Fitting a nanobody to a response regulator domain

The site poses a mixed chemical problem. Nonpolar side chains from the target's helices, a strand and a loop lie beside charged and polar groups, so a binder has to cover the greasy surface without burying a charge that lacks a partner. The target is a response regulatory domain-containing protein from Sphingobacteriaceae, and the binder is a 123-residue nanobody.

Target sequence: MQKISILAVGTNEKIMATILRLINQNPQWQGDIALSSETARALLLSANYNLILLGSGSDESKIRLILKDLGQNIPVVLHYGGGSGLLLCEINEALKPSSI

Starting nanobody: QVQLQESGGGLVQAGGSLRLSCAASERTDDILAMGWFRQAPGREREFLAQISFLDGDTYYAESVKDRTTISRDNAKNTVYLEMNNLNADDTGIYFCAASQVMSRRLIELYDYWGQGTQVTVSS

Backbone model:
Amino acid sequence: MQKISILAVGTNEKIMATILRLINQNPQWQGDIALSSETARALLLSANYNLILLGSGSDESKIRLILKDLGQNIPVVLHYGGGSGLLLCEINEALKPSSI
Amino acid sequence: QVQLQESGGGLVQAGGSLRLSCAASERTDDILAMGWFRQAPGREREFLAQISFLDGDTYYAESVKDRTTISRDNAKNTVYLEMNNLNADDTGIYFCAASQVMSRRLIELYDYWGQGTQVTVSS
């Protein structure tokens, strides 16, 4: 069974470690972490992702420019606060197929 | 720039153990993982173990997980590899590596590499 791959980008190590733990608690999900847009680009070049999660300190406009430059259509979710339940809801909503 | 130096290699008897050290010249905030690899002559570089700097979790290649331990001294910029029950197939050059990302599936994303230390297992 192929896991759903989530790339999480943010600058706060403690927050990003928490996010990684929450993602990996779901056996259907797999998380990778980048602390900068530059390292996020390296991951996007090396693997396929189903979702990008942007946390505190991330640069949304730069990430979207990188996706455009790479020709990738990956949903982007902004998670700047809230508990684990909100994070899981945001991820699940973003993973739903587009109806348009 | 991070520089990595392995130590602890050499000649080891079959059935014995090795303990390798990897000293980093400096810790930077952008290093998220360190790992150990090895390469026998004429073979591809093989992942052995990784330790996360984010949460301390460890990951091992399936082929060696039963006899291998990676650890980190948080007070030092040093990561260790212990491997037991060595055999001739364990002979090779062992490399320490560091990555600016945390990804268990993307071995190619290790940005910094040591020069390697030779381990030779004799019968």

Residues are numbered sequentially along each chain, with no antibody numbering scheme. All structures and binding effects here are computed, not measured, and may be mistaken. Each variant makes one substitution in the running best, which begins as the starting nanobody.

1. How does the L32F variant stack up against the running best on predicted binding? Result: Far behind it. The nanobody's L32, in CDR1, rests against the target's I33 and L35. With phenylalanine there, no reliable binding arrangement emerges, so new contacts cannot be read. The rigid ring may be too bulky for the space leucine fills.

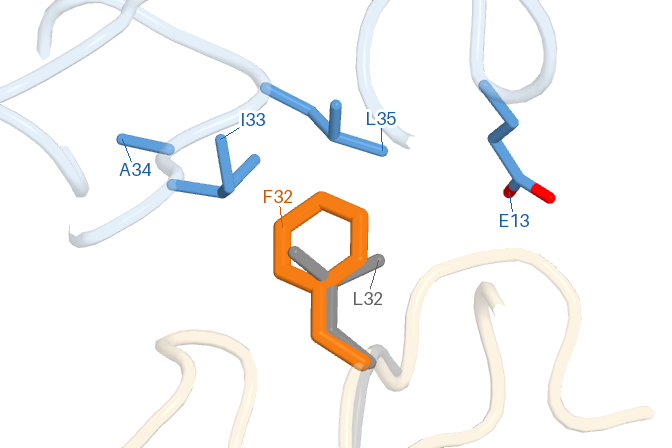
L32F laid onto the earlier design's pose near target E13, I33, A34 and L35, with the old side chain gray, the new one orange and target residues blue. Throughout, dashed lines are the polar contacts of just the one model drawn; some don't hold up in repeat predictions, and the text doesn't count them.

2. Does L106V leave the nanobody binding better or worse than the running best? Result: Better, by prediction. In CDR3, L106 lies against L43 and S46 of a target helix and the adjoining A47. Valine keeps L43 and S46 but gives up A47, which suggests that a compact side chain seats more comfortably here. L106V is carried forward.

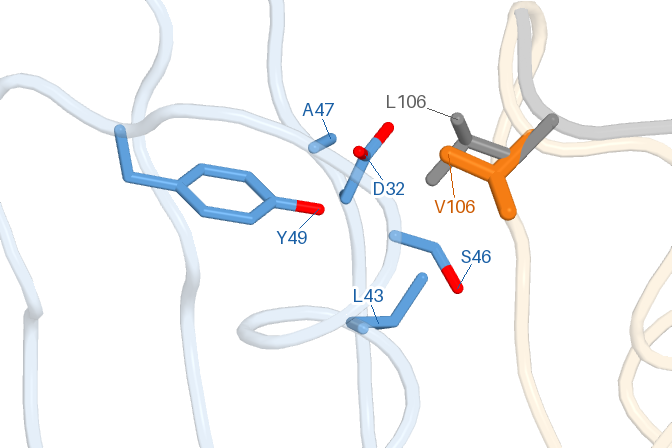
L106V with target D32, L43, S46, A47 and Y49.

3. What is the outcome of E108S for complex formation? Result: It is predicted to be about unaffected. The nanobody's E108, in CDR3, only grazes the target's S46, and serine makes no lasting contact. The glutamate seems to contribute little, and the running best is unchanged.

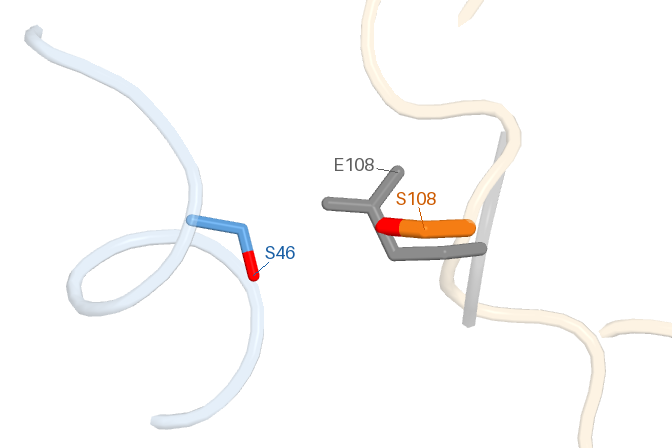
E108S with target S46.

4. How does D57R change predicted affinity for the target? Result: It probably lowers it. Neither aspartate nor arginine at this CDR2 position holds a steady contact with the target, so the contacts do not explain the loss. Reversing the charge might affect the loop or longer-range electrostatics. D57 stays.

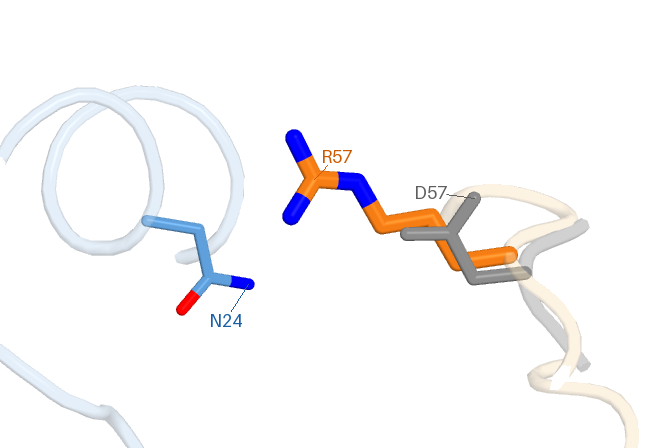
D57R with target N24.

5. Where does the R104P variant stand against the running best? Result: Far behind it in predicted binding. The nanobody's R104, in CDR3, sits near the target's K3, another positive charge. Proline removes that pairing, yet the variant has no dependable modelled pose. Proline restricts the backbone and lacks an amide hydrogen, so it may distort the stretch where nanobody M102, S103 and R105 hydrogen-bond to the target.

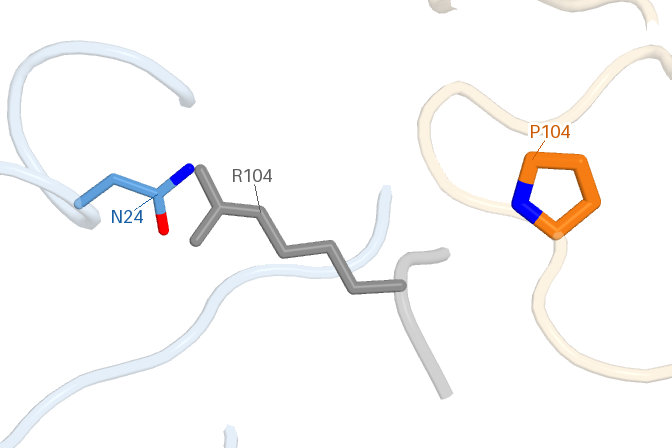
R104P laid onto the earlier design's pose, with target N24.

6. Is binding better or worse with D30G? Result: It is predicted to be better. In CDR1, D30 has no stable target contact, while glycine brushes the target's E13. Removing a negative charge near that glutamate may help, as may glycine's backbone freedom. D30G joins L106V in the running best.

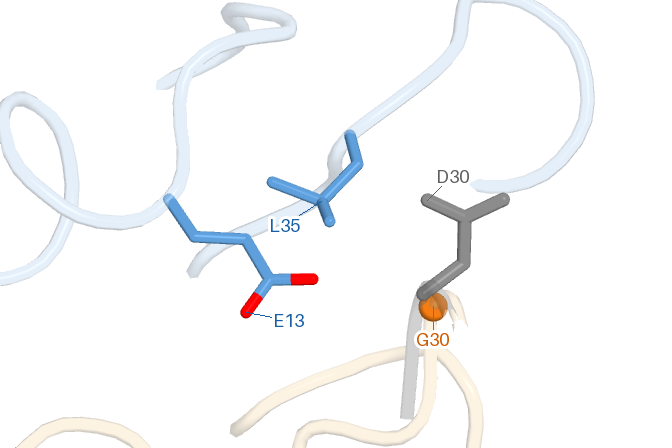
D30G with target E13 and L35.

7. What does M102F do to complex formation? Result: Complex formation is predicted to be disfavoured. The nanobody's M102, in CDR3, lies against the target's strand residue I33, and their backbones share a hydrogen bond. Phenylalanine retains both interactions and reaches target L20, while the backbone of nanobody G30 gains a hydrogen bond to target E13. These additions bring no net benefit, perhaps because the ring adapts less well than flexible methionine.

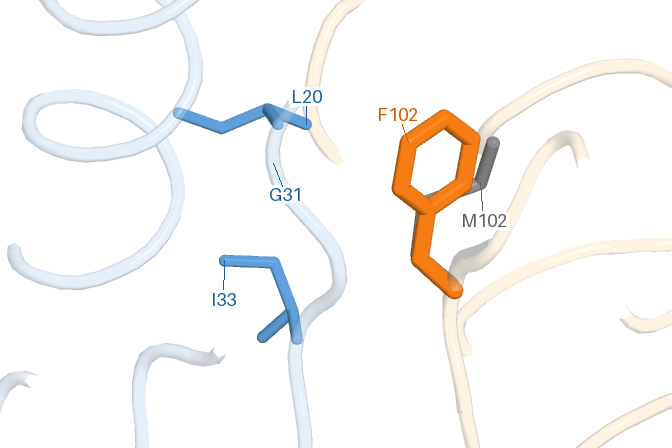
M102F with target L20, G31 and I33.

8. How does L109V change affinity? Result: It is expected to lower it. The nanobody's L109, in CDR3, covers A42 and L43 on a target helix. Valine touches the same residues, but it is shorter and branches next to the backbone, so it may cover them less snugly. L109 stays.

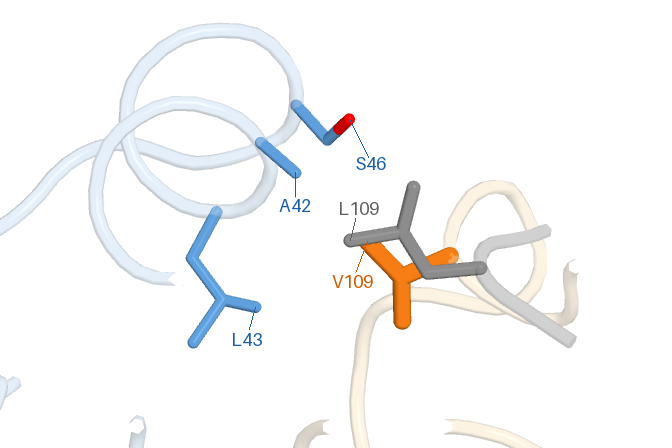
L109V with target A42, L43 and S46.

9. How does the M102V variant compare with the running best on predicted binding? Result: It falls behind. Valine preserves both methionine's backbone hydrogen bond and its nonpolar contact with the target's I33, so the partners alone do not explain the result. Since phenylalanine also does worse, the position seems to suit a long, pliable, unbranched side chain.

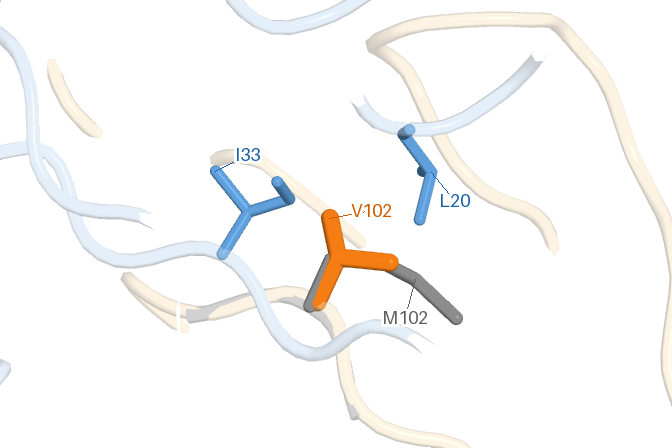
M102V with target L20 and I33.

10. Is binding better or worse with L32F, now alongside L106V and D30G? Result: Far worse, by prediction. Where leucine meets the target's I33 and L35, phenylalanine meets E13 and L35, and the nanobody shifts. Its L54 loses target L20 and I33, and its V101 loses T39. In exchange, its M102 reaches target A17 and its R105 hydrogen-bonds to Q30. The ring appears to push the nanobody off its nonpolar footing, consistent with the earlier L32F result.

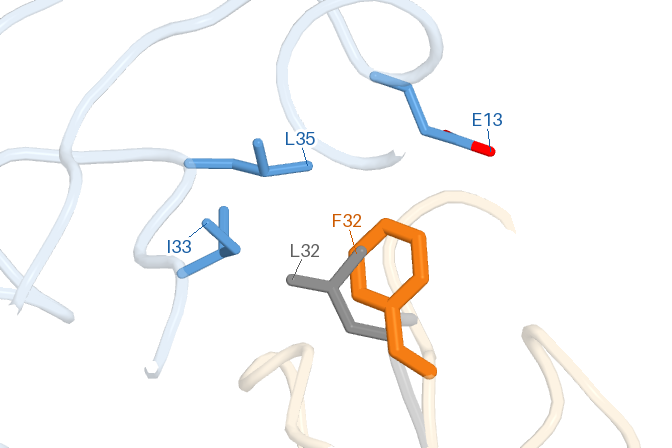
L32F with target E13, I33 and L35.

11. What is the effect of I107H on complex formation? Result: Complex formation is predicted to be favoured. Neither isoleucine nor histidine at this CDR3 position makes lasting contact with the target, so the interface offers no direct explanation. A more polar side chain may suit the loop's own shape or its exposure to water. I107H is carried forward with L106V and D30G.

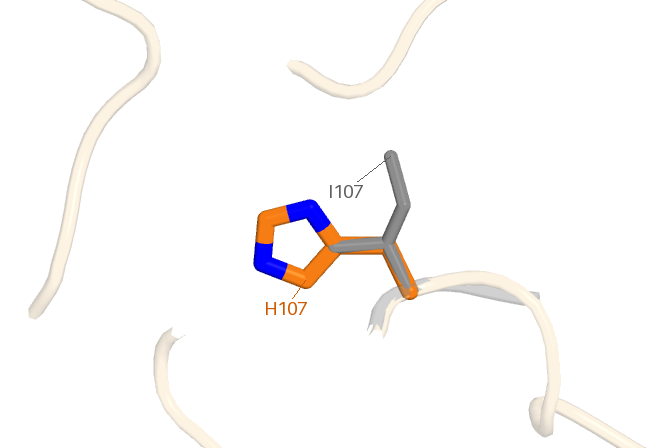
I107H, with no target residue close enough to be drawn.

12. How does M102F change predicted affinity with I107H in place? Result: It probably lowers it. As before, phenylalanine keeps methionine's side-chain contact and backbone hydrogen bond with the target's I33 and adds L20. The repeated loss supports the idea that fit matters more here than extra nonpolar bulk. M102 stays.

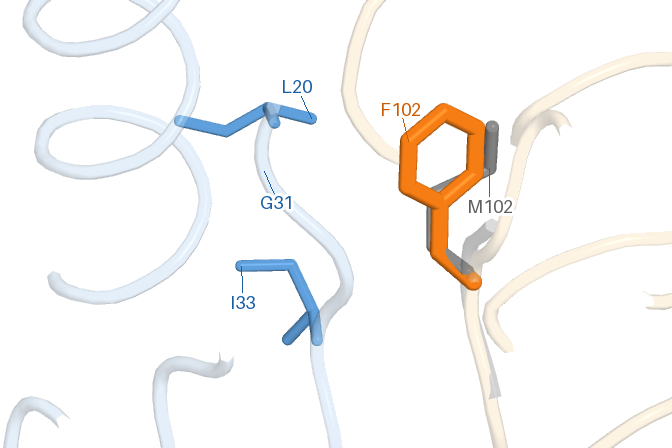
M102F with target L20, G31 and I33.

13. How does the R104D variant stack up against the running best? Result: Behind it in modelled binding. Arginine lies near the target's positive K3, but aspartate ends up near the target's negative D32, trading one like-charge pairing for another. The backbone of nanobody G30 gains a hydrogen bond to target E13, without rescuing the variant. With proline also unfavourable, arginine's proximity to K3 seems a smaller cost than what either replacement brings.

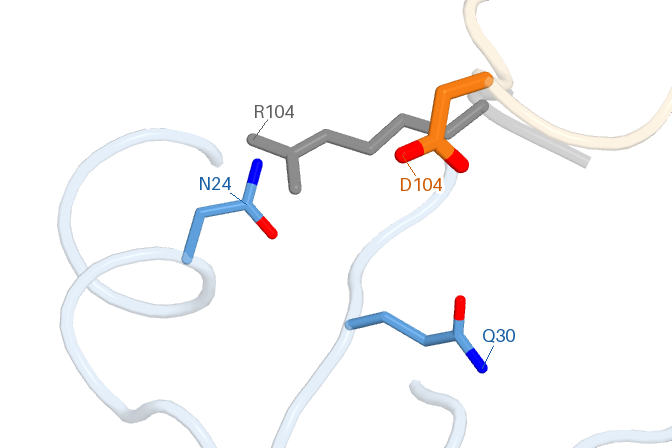
R104D with target N24 and Q30.

14. With L109I, does the nanobody hold the target more or less tightly than the running best does? Result: Less tightly, by prediction. Isoleucine contacts the target's A42 and L43, just as leucine does, and is the same size. Like valine, however, it branches next to the backbone. That shared feature suggests that shape, more than volume, accounts for the preference for leucine.

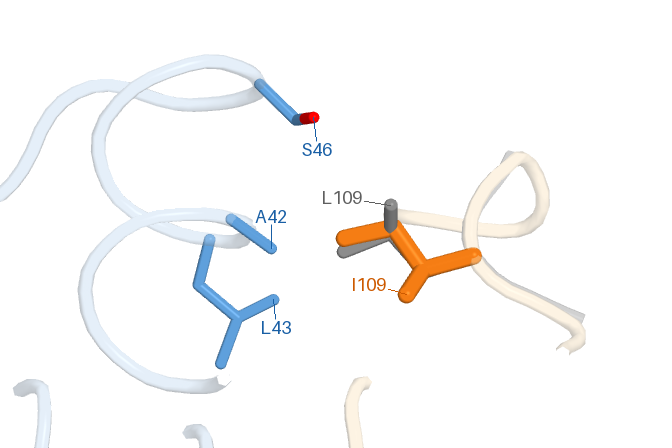
L109I with target A42, L43 and S46.

15. What does D55Q mean for complex formation? Result: Complex formation is predicted to be disfavoured. In CDR2, D55 only skims the target's L20 and R21. Glutamine settles against both and hydrogen-bonds to the backbone of target A17, but the neighbouring nanobody residue L54 loses its contact with L20. That loss, or the removal of a negative charge near R21, may outweigh the new bond.

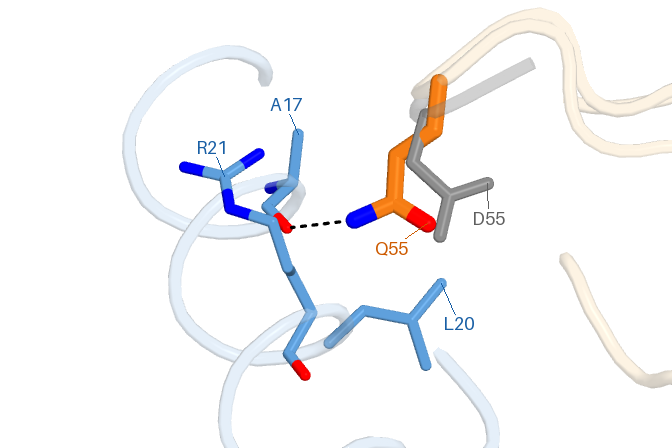
D55Q with target A17, L20 and R21.

16. How does L54F change affinity for the target? Result: It is predicted to lower it sharply. The nanobody's L54, in CDR2, nestles among the target's helix residues E13, A17 and L20 and its strand residue I33. Phenylalanine keeps A17, L20 and I33 but loses E13. A broad, flat ring probably fits this spot between helix and strand much less well than leucine.

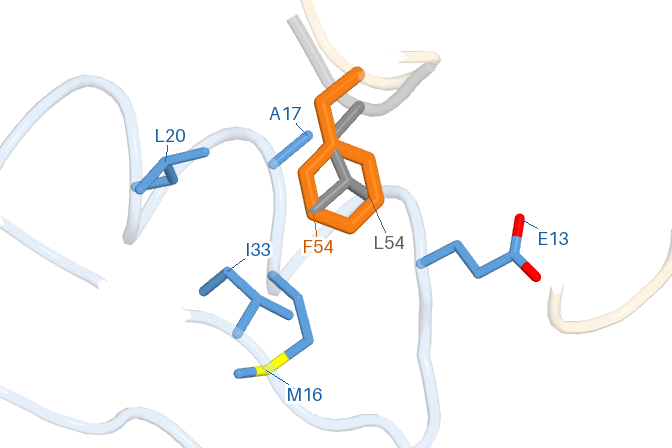
L54F with target E13, M16, A17, L20 and I33.

The best design overall carries D30G, L106V and I107H. Its predicted binding is far better than that of the starting nanobody, and its interface is modelled with confidence.

Final nanobody: QVQLQESGGGLVQAGGSLRLSCAASERTDGILAMGWFRQAPGREREFLAQISFLDGDTYYAESVKDRTTISRDNAKNTVYLEMNNLNADDTGIYFCAASQVMSRRVHELYDYWGQGTQVTVSS

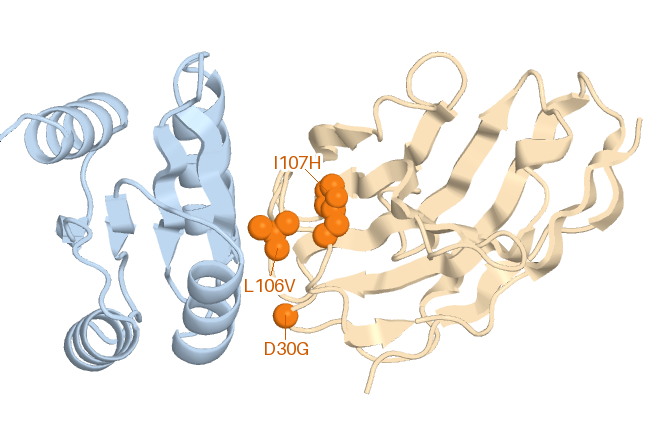
The whole final complex, with the target pale blue, the nanobody pale orange and the side chains that differ from the start shown as orange spheres.

What does this target want from a binder? The predictions favour closely fitted, nonaromatic side chains over its nonpolar surface. Around target I33, that means leucine at nanobody position 32, which also covers L35, leucine at 54, which also meets E13, A17 and L20, and flexible methionine at 102, with its backbone bonded to I33. Along the target helix bearing L43, they favour compact valine at nanobody position 106 and leucine at 109, with V101 also covering target T39 and L43.

The modelled polar anchors are nanobody S103, hydrogen-bonded to target D32, and R105, which forms a salt bridge with D32 and hydrogen bonds to S5 and the backbone of N48. These two, like V101, are not varied here, so their importance is inferred from their contacts. At the nanobody's margins, the predictions favour glycine at 30, histidine at 107, aspartate at 55 and 57, and arginine at 104, while 108 accepts glutamate or serine.

The predictions argue against phenylalanine at nanobody positions 32, 54 and 102, branching next to the backbone at 102 and 109, and proline or aspartate at 104. They also caution against choosing a substitution for added contacts alone, since on this surface a variant can gain contacts and still be predicted to bind less well.